# Side-chain recognition in a minibinder for a polyketide cyclase/dehydrase

The starting design is a 74-residue minibinder with three helices and a short N-terminal loop, set against a polyketide cyclase/dehydrase from Actinomycetes. All structures and binding effects described here are computed, and none is measured.

Target sequence: MASLSDEIMVESSAEAVWEVIGDFSAGPSRMAPGFVVDTRIEDGCRVVTFADGTVVRERCVTVDHDTRRIVYAVIGGTVRPDHDNASMQVFADGERRCRLVWARDVLPDALAAPMAEAMSRGLEVIKRTLDEPRR

Starting design: NFFPFLLFFLDEMNPEEKRRQRAALEANERRLEREIEDVRRSGADSPEARRRLSQLEDAYRLVQQMLRALEENQ

Predicted structure:
């Protein structure tokens, strides 16, 4: 099993960032406009369509507002992992900045490289979306 | 920019899979064209509107790149 973790600093409050990240049904479209072209709920799962043609079907595992942590798993779509468990968590770093951590455990191991690259690029897009404008 | 996940597996896709992805990319292309037109038509000139337009245009170019890659990988 491959275990992946990546993170980025976001120039917005933890509360503002969590308000987007923790929105299971609409979060992906809000955090990556243009790159996520559709998000909808089907049979209790989130179906996310990306601009590159990738579609993922995701089940929600937990949304914890106290710890600002969401856990979900890809269970189907264009990419069909044998196992997936992913989390995003927001940690305050003062009043106007936070750390966004994206972690994932996945099988088969062959998915590790493409998933790590997609997550790294995804964090960059999310940062550009959620950073507050500089003065 | 956003890394195209499918480029990683393009050589492993069979013809049926490629046809399905081409159709999906074409649908995404039309959606992005409409969203770009909508933003431009609105006339909004805020920093947020300009950032959104730039993101949509980047995504649009990615979709066109992917469609070209699929045609060349036949």
């Amino acid at each position: 099993m491959a275990s992946l973790s990546d993170e980025i600093m976001v120039e917005s409050s933890a509360e503002a960032v969590w308000e987007v990240i923790g929105d299971f049904s609409a979060g992906p479209s809000r955090m990556a406009p243009g790159f996520v072209v559709d998000t909808r709920i089907e049979d209790g799962c989130r179906v996310v369509t990306f601009a590159d043609g990738t579609v993922v079907r995701e089940r929600c595992v937990t949304v914890d507002h106290d710890t600002r942590r969401i856990v979900y798993a890809v269970i189907g779509g264009t990419v069909r992992p044998d196992h997936d468990n992913a989390s995003m968590q927001v940690f305050a770093d003062g009043e106007r900045r936070c750390r966004l951590v994206w972690a994932r455990d996945v099988l088969p191991d062959a998915l590790a490289a493409p998933m790590a690259e997609a997550m790294s690029r995804g964090l960059e897009v999310i940062k550009r979306t959620l950073d507050e404008p500089r003065r | 920019n956003f890394f195209p996940f499918l480029l990683f597996f393009l050589d492993e896709m069979n013809p049926e899979e490629k046809r399905r992805q081409r159709a999906a990319l074409e649908a995404n292309e039309r959606r992005l064209e409409r969203e770009i037109e909508d933003v431009r038509r609105s006339g909004a000139d805020s920093p947020e509107a300009r950032r959104r337009l730039s993101q949509l245009e980047d995504a649009y170019r990615l979709v066109q790149q992917m469609l070209r890659a699929l045609e060349e990988n036949q």

The binder's N-terminal end presents a cluster of aromatic rings. Phe2 lies against target Phe35 and Val125, Phe3 against target Glu117 and Arg121, and Phe5 against target Val79, Pro114 and Met115. Helix 2 runs past target Gly53, Phe50 and Val37, while helix 3 reaches from target Thr129 across the loops bearing Gly34, Phe35 and Ala51. Each new design is made from the best so far, the incumbent, and compared with it.

## Met66Leu

Met66Leu leaves predicted binding about the same. In helix 3, methionine only grazes target Asp52, whereas leucine rests against it; elsewhere, binder Phe9 loses target Leu111. Either hydrophobic side chain appears acceptable, and the starting design remains the incumbent.

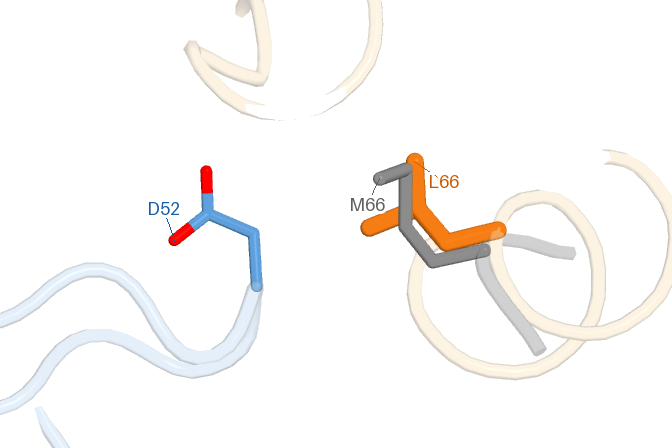
Met66Leu beside target Asp52, with the old side chain in gray, the new one in orange and the target in blue. The close-ups each come from a single predicted structure, whose polar contacts are dashed; a bond that most other predictions lack is treated as absent in the text.

## Leu32Lys

Leu32Lys is predicted to weaken binding greatly. The helix 2 leucine covers target Gly34 and Val37, and with lysine the binder cannot be placed reliably. This nonpolar patch probably offers a charged group no compensation for the water it must shed.

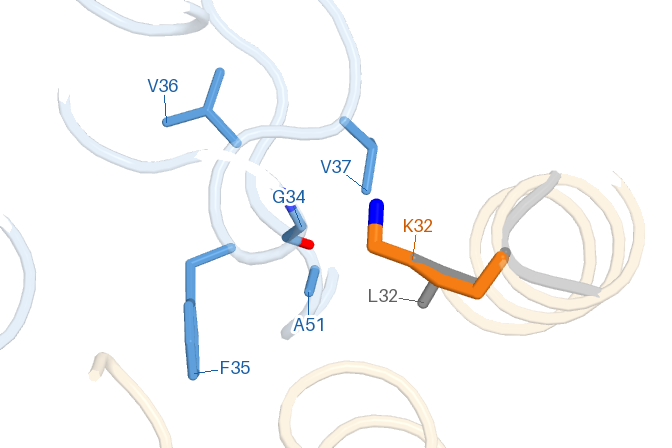
Leu32Lys laid onto the earlier pose, near target Gly34, Phe35 and Val37.

## Gln55Leu

With Gln55Leu, the modelled interface improves markedly. The helix 3 glutamine hydrogen-bonds to target Thr129; leucine instead packs against both Thr129 and its neighbour Arg128. Binder Phe2 also gains contact with target Arg121. Arginine's methylene chain and threonine's methyl group offer nonpolar surface, and covering it plausibly outweighs a hydrogen bond for which water competes. This design becomes the incumbent.

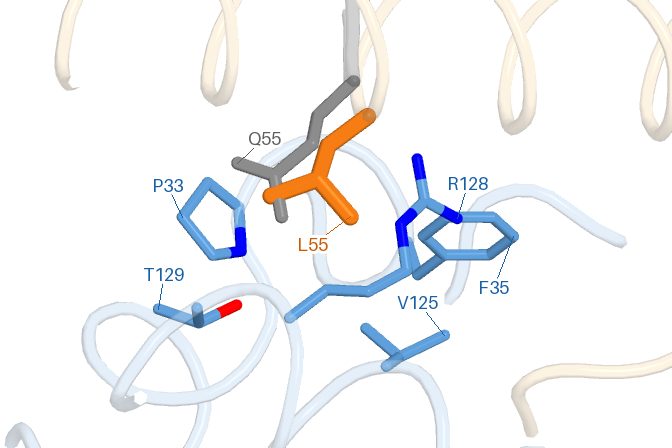
Gln55Leu among target Pro33, Phe35, Val125, Arg128 and Thr129.

## Glu48Arg+Arg51Asn

Glu48Arg+Arg51Asn makes the modelled interaction stronger. Both positions lie in helix 3. Arg48 settles against target Pro133, which glutamate hardly reaches, and Asn51 keeps the hydrogen bond to the backbone of target Arg128 while giving up arginine's packing there. Removing a positive charge beside that target arginine may help, but neither mutation is tested alone. Both are carried forward.

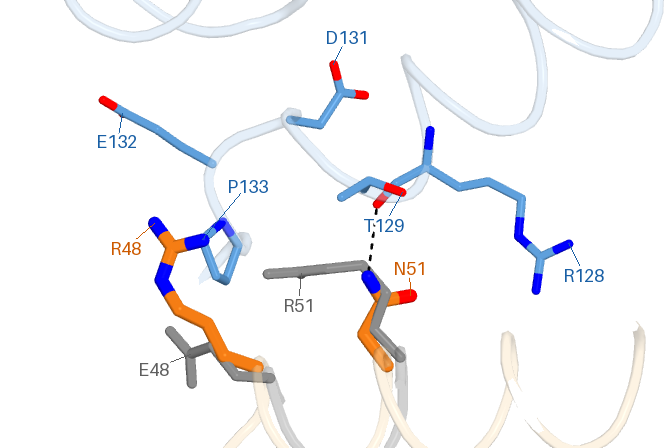
Glu48Arg+Arg51Asn alongside target Arg128, Thr129 and Pro133.

## Ala59Leu

Ala59Leu causes the modelled interface to deteriorate sharply. Either residue sits on target Gly34 and Phe35, but with leucine the backbone of binder Phe5 loses its hydrogen bond to target Asp52, and binder Leu6 leaves target Gly53. Helix 3 probably lies too close to the target loop to accept extra bulk without disturbing other contacts. Alanine stays.

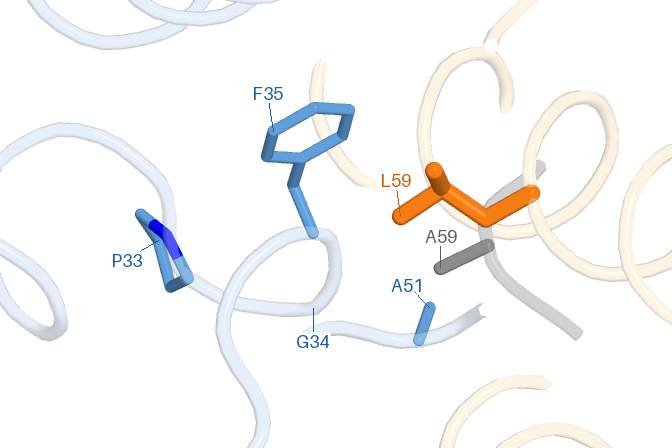
Ala59Leu facing target Pro33, Gly34, Phe35 and Ala51.

## Asn1Tyr+Phe8Glu

For Asn1Tyr+Phe8Glu, the modelled interaction gets weaker. The terminal asparagine only brushes target Phe35, whereas tyrosine meets target Pro28, Met31, Phe50 and Trp102 and forms hydrogen bonds through its backbone. However, the pose shifts, and binder Phe2 trades target Phe35, Arg121 and Val125 for other partners. In helix 1, Glu8 loses phenylalanine's contact with target Pro114. The new contacts apparently do not repay those displaced, and the pair is dropped.

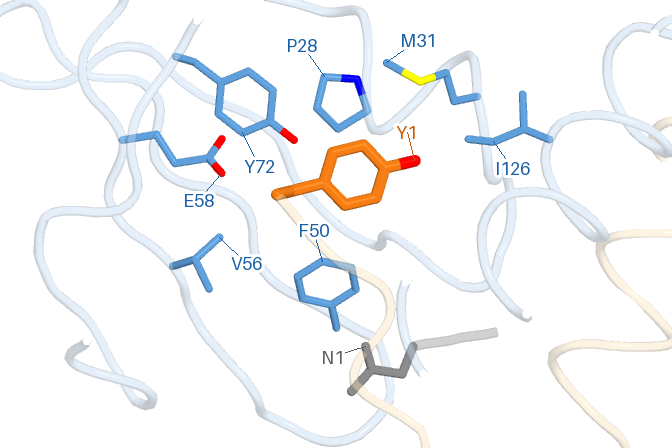
Asn1Tyr near target Pro28, Met31 and Phe50, with the old binder laid onto the new pose.

## Asn1Ser+Val63Thr

Asn1Ser+Val63Thr is predicted to strengthen binding. The backbone of Ser1 hydrogen-bonds to target Asp52 and Thr54, and binder Phe5 and Leu6 gain packing on that threonine. In helix 3, Thr63 replaces valine's packing on target Ala51 with a hydrogen bond to its backbone. Threonine has nearly the shape of valine, so it can offer a hydroxyl without demanding more room. Either mutation could be responsible, and both enter the incumbent.

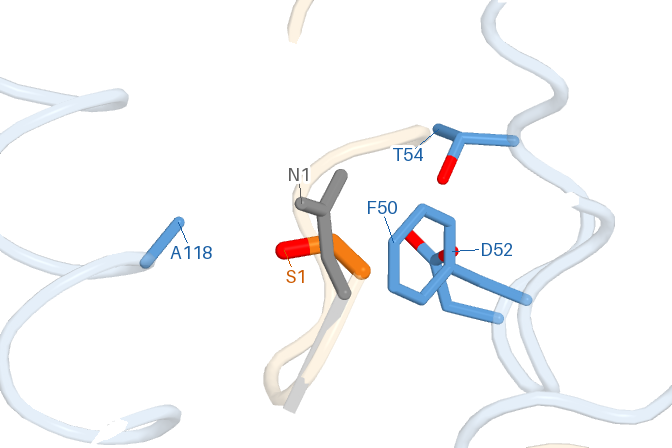
Asn1Ser with target Phe50, Asp52, Thr54 and Ala118.

## Asn51Leu+Leu62Lys

With Asn51Leu+Leu62Lys, predicted binding is far weaker, and no dependable pose emerges. In the incumbent's helix 3, Asn51 bonds to the backbone of target Arg128, and Leu62 lies across target Phe35, Ala51 and Asp52. A leucine side chain cannot supply that bond, and lysine brings charge to a partly nonpolar site, so either could contribute.

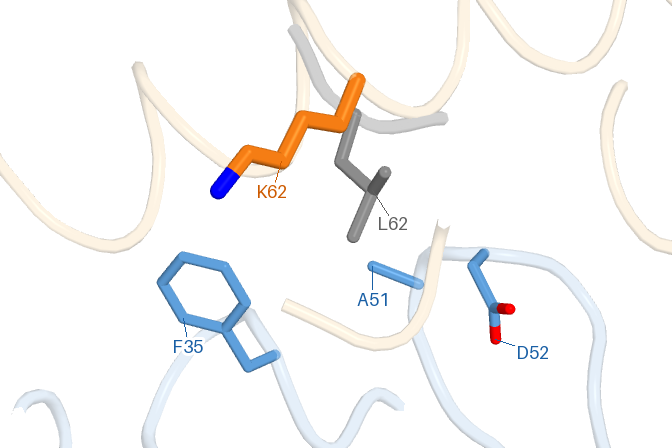
Leu62Lys laid onto the earlier pose, beside target Phe35, Ala51 and Asp52.

## Ser54Glu

Ser54Glu makes no appreciable difference to predicted binding. The helix 3 serine hydrogen-bonds to target Arg128, while glutamate scarcely touches it despite the opposite charge. The serine's bond thus seems dispensable, although the exchange brings no advantage and is not kept.

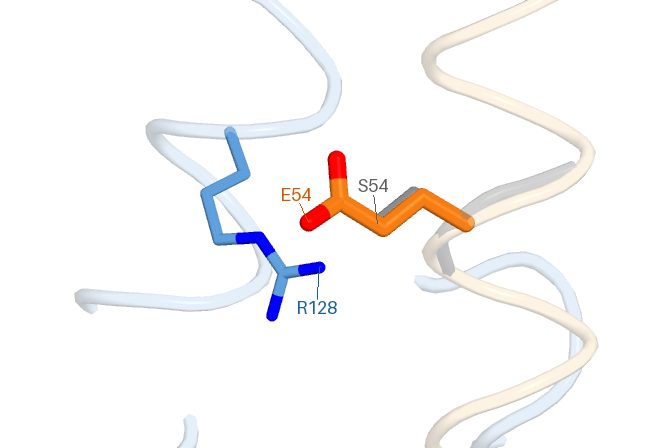
Ser54Glu next to target Arg128.

## Leu62Glu

Leu62Glu weakens the modelled interaction. Glutamate retains contact with target Phe35 but loses target Ala51 and Asp52, and binder Ser1 loses its backbone hydrogen bonds. The likely cost is reduced hydrophobic cover, perhaps compounded by repulsion from the target aspartate.

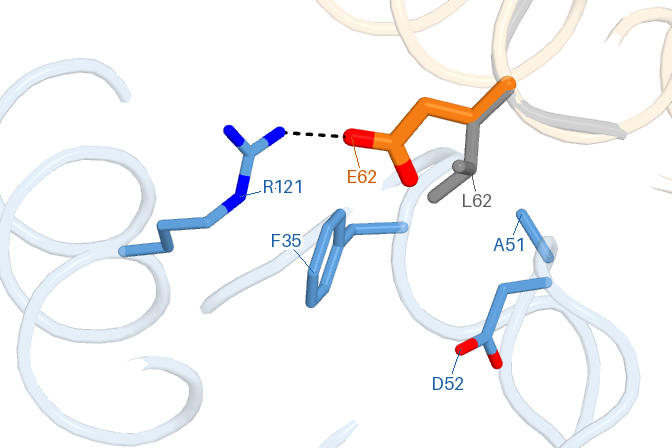
Leu62Glu with target Phe35, Ala51, Asp52 and Arg121.

## Phe8Leu+Leu62Ala

After Phe8Leu+Leu62Ala, the modelled interface deteriorates severely. Leu8 still reaches target Pro114, but Ala62 keeps no stable contact where leucine spans target Phe35, Ala51 and Asp52. Binder Ser1 and Phe3 also lose contacts. The pattern suggests that position 62 needs bulk as well as hydrophobicity, though a cost from Phe8Leu cannot be excluded.

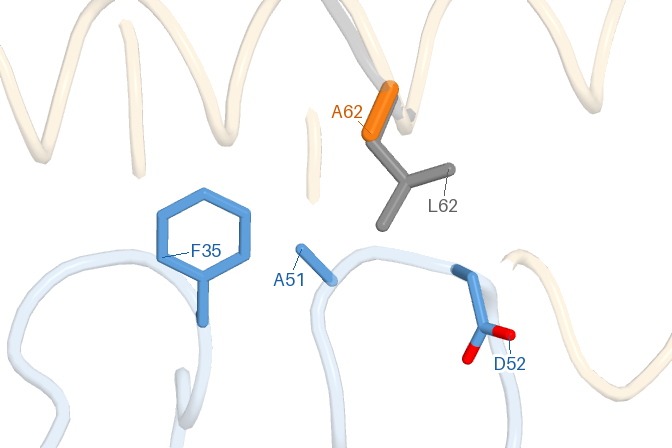
Leu62Ala opposite target Phe35, Ala51 and Asp52.

## Asn28Thr

Asn28Thr is roughly neutral for predicted binding. In helix 2, threonine preserves the packing on target Val37 but not asparagine's hydrogen bond to the backbone of target Phe50. The salt bridge from binder Arg31 to target Asp38 also disappears. These polar links may be worth little once the cost of removing water is paid. The incumbent stands.

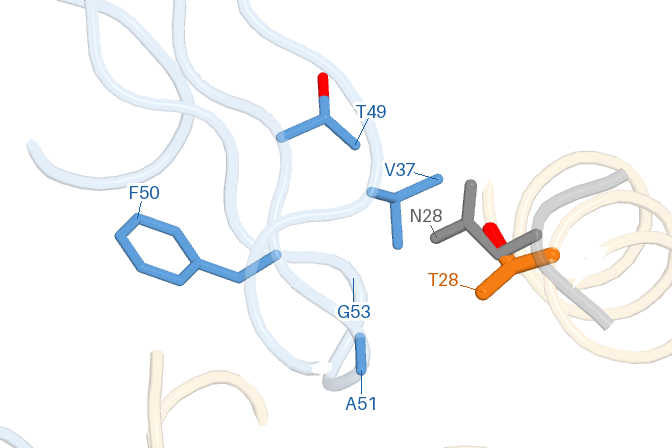
Asn28Thr near target Val37, Thr49 and Phe50.

## Asn51Asp

Asn51Asp is predicted to weaken binding substantially. The hydrogen bond to the backbone of target Arg128 gives way to a glancing contact, and binder Ser1 and Phe2 lose contacts as well. Aspartate matches asparagine in size but lacks its donor group. Since both arginine and asparagine can donate and both form this bond, loss of the donor is a reasonable explanation; nearby target Asp131 and Glu132 may also repel the new charge.

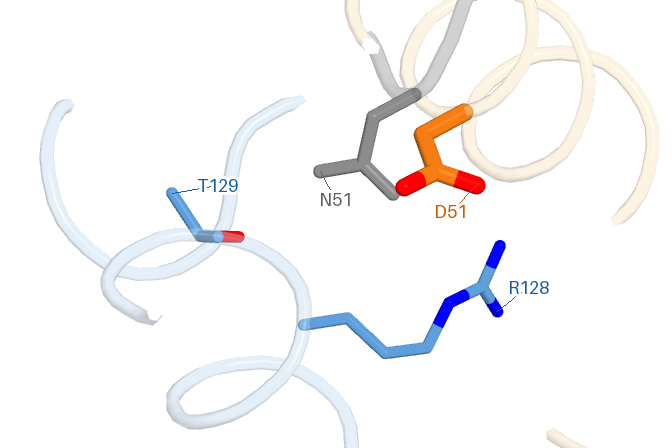
Asn51Asp beside target Arg128 and Thr129.

## Phe2Thr+Arg31Gly

With Phe2Thr+Arg31Gly, the modelled interaction gets weaker. The ring of Phe2 nests among target Ala32, Phe35, Phe50, Arg121, Gly122 and Val125, of which threonine retains only Phe35. In helix 2, Gly31 gives up arginine's hydrogen bond to the backbone of target Val37 and its salt bridge to target Asp38. A vacated pocket and a helix loosened by glycine are both plausible costs, and this design cannot separate them.

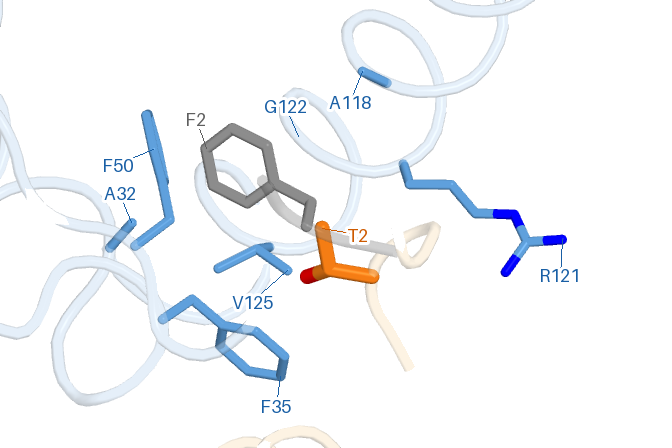
Phe2Thr surrounded by target Ala32, Phe35, Phe50, Arg121 and Val125.

## Leu6Lys+Asn51Tyr

Leu6Lys+Asn51Tyr greatly weakens predicted binding and leaves the pose uncertain. In the incumbent, Leu6 of helix 1 rests on target Thr54 and bonds through its backbone to target Asp52. Lysine may suit that packing poorly, and tyrosine may be too large to reproduce asparagine's bond to target Arg128. Without a reliable structure, both ideas remain conjecture.

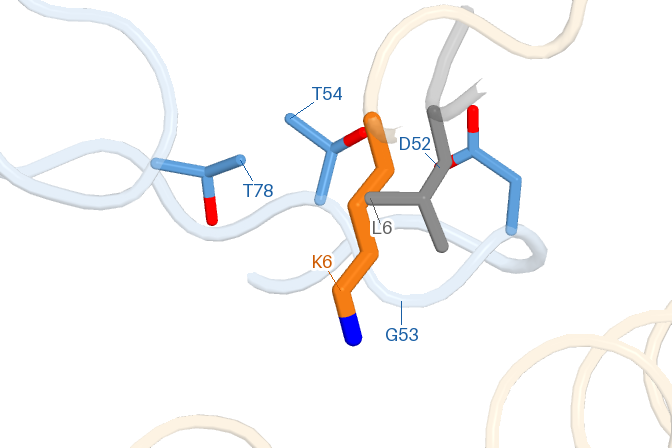
Leu6Lys with target Asp52, Gly53, Thr54 and Thr78.

## Asn51Leu+Ser54Glu

Under Asn51Leu+Ser54Glu, the modelled interface deteriorates. Leu51 packs against target Arg128 and Glu54 forms a salt bridge with it, but the hydrogen bond to its backbone is gone, as are the bonds from binder Ser1. Because Ser54Glu alone is about neutral, Asn51Leu is the likelier cause, consistent with a preference for a donor at position 51.

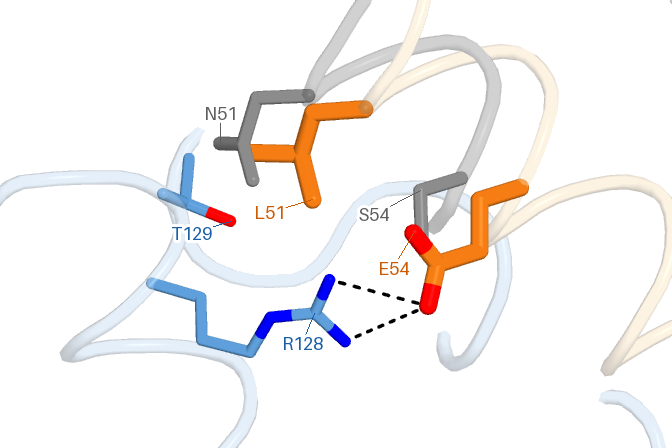
Asn51Leu+Ser54Glu facing target Arg128 and Thr129.

## Arg52Leu

Arg52Leu leaves the modelled interaction about as strong as before. Leucine in helix 3 packs against target Pro33, which arginine only skims, while binder Ser1 and Phe5 lose contact with target Thr54. Gains and losses may cancel, and the mutation is not retained.

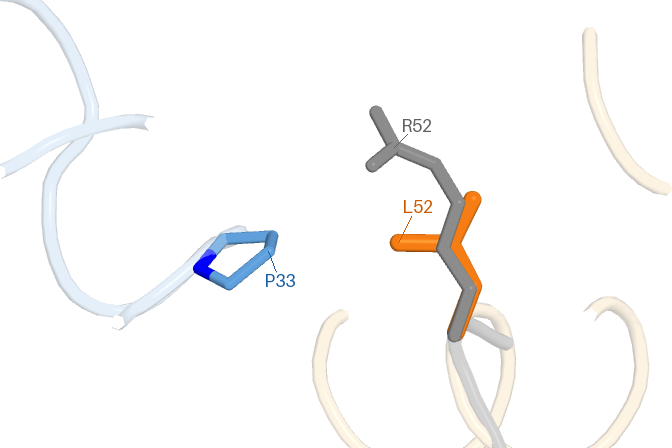
Arg52Leu next to target Pro33.

## Met66Asn

Met66Asn makes the modelled interaction much weaker. Asparagine keeps methionine's contact with target Asp52 and even adds a hydrogen bond to its backbone, yet binder Phe3 loses target Pro114 and Ala118, and binder Leu6 loses target Thr54. The local contacts do not explain the result. Given the earlier tolerance of leucine, a hydrophobic residue here may help support the binder's N-terminal segment.

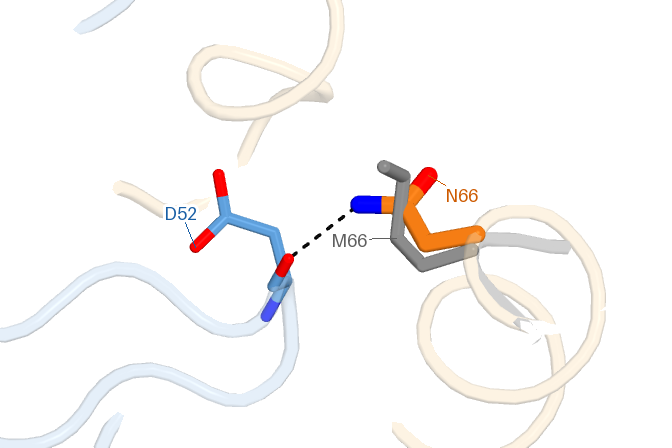
Met66Asn beside target Asp52.

## Ser1Gln+Ala59Gly

With Ser1Gln+Ala59Gly, predicted binding is essentially unchanged. Gln1 gives up the backbone bonds to target Asp52 and Thr54 and merely brushes target Arg121. Gly59 exchanges alanine's packing for light contact with target Gly34 and Ala51. New contacts, including binder Leu32 with target Val37 and binder Leu55 with target Pro33, may compensate. The bonds made by Ser1 therefore do not appear essential, and the incumbent stays.

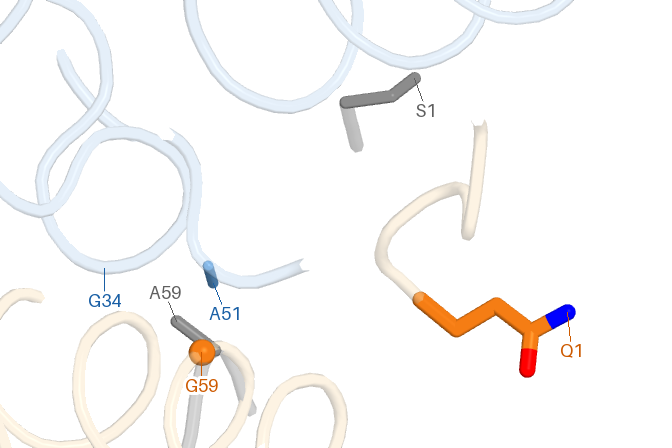
Ser1Gln+Ala59Gly with target Gly34 and Ala51, the old binder laid onto the new pose.

## The resulting design

The best design carries Asn1Ser+Glu48Arg+Arg51Asn+Gln55Leu+Val63Thr. It is predicted to bind far more strongly than the starting design, and its interface is modelled with confidence.

Final sequence: SFFPFLLFFLDEMNPEEKRRQRAALEANERRLEREIEDVRRSGADSPRARNRLSLLEDAYRLTQQMLRALEENQ

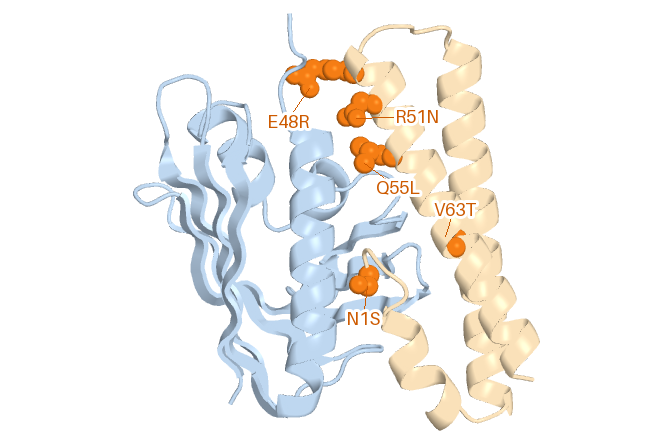
The whole final complex, with the target in pale blue, the binder in pale orange and the side chains that differ from the start as orange spheres.

## What this target asks of a binder

The predictions favor hydrophobic cover over the target loops around Phe35 and Ala51 and the helix bearing Arg128. On the binder, this means leucine at 32, 55 and 62, with Leu55 the only gain traced to a single mutation, and methionine or leucine at 66. Position 59 does best when small. The aromatic N-terminal cluster supplies further packing, notably Phe2 between target Phe35 and Val125, although its contribution is never isolated.

Among polar contacts, the predictions most clearly favor a compact donor, asparagine, at binder position 51, facing the backbone of target Arg128. Binder Ser1, Arg48 and Thr63 have support only as members of pairs, while positions 28, 52 and 54 each tolerate the substitution tried.

The computed results argue against charge at binder positions 32 and 62, bulk at 59, asparagine at 66 and loss of the donor at 51. They also caution against judging a mutation by a new hydrogen bond or salt bridge alone, since either can appear while the modelled interface as a whole deteriorates.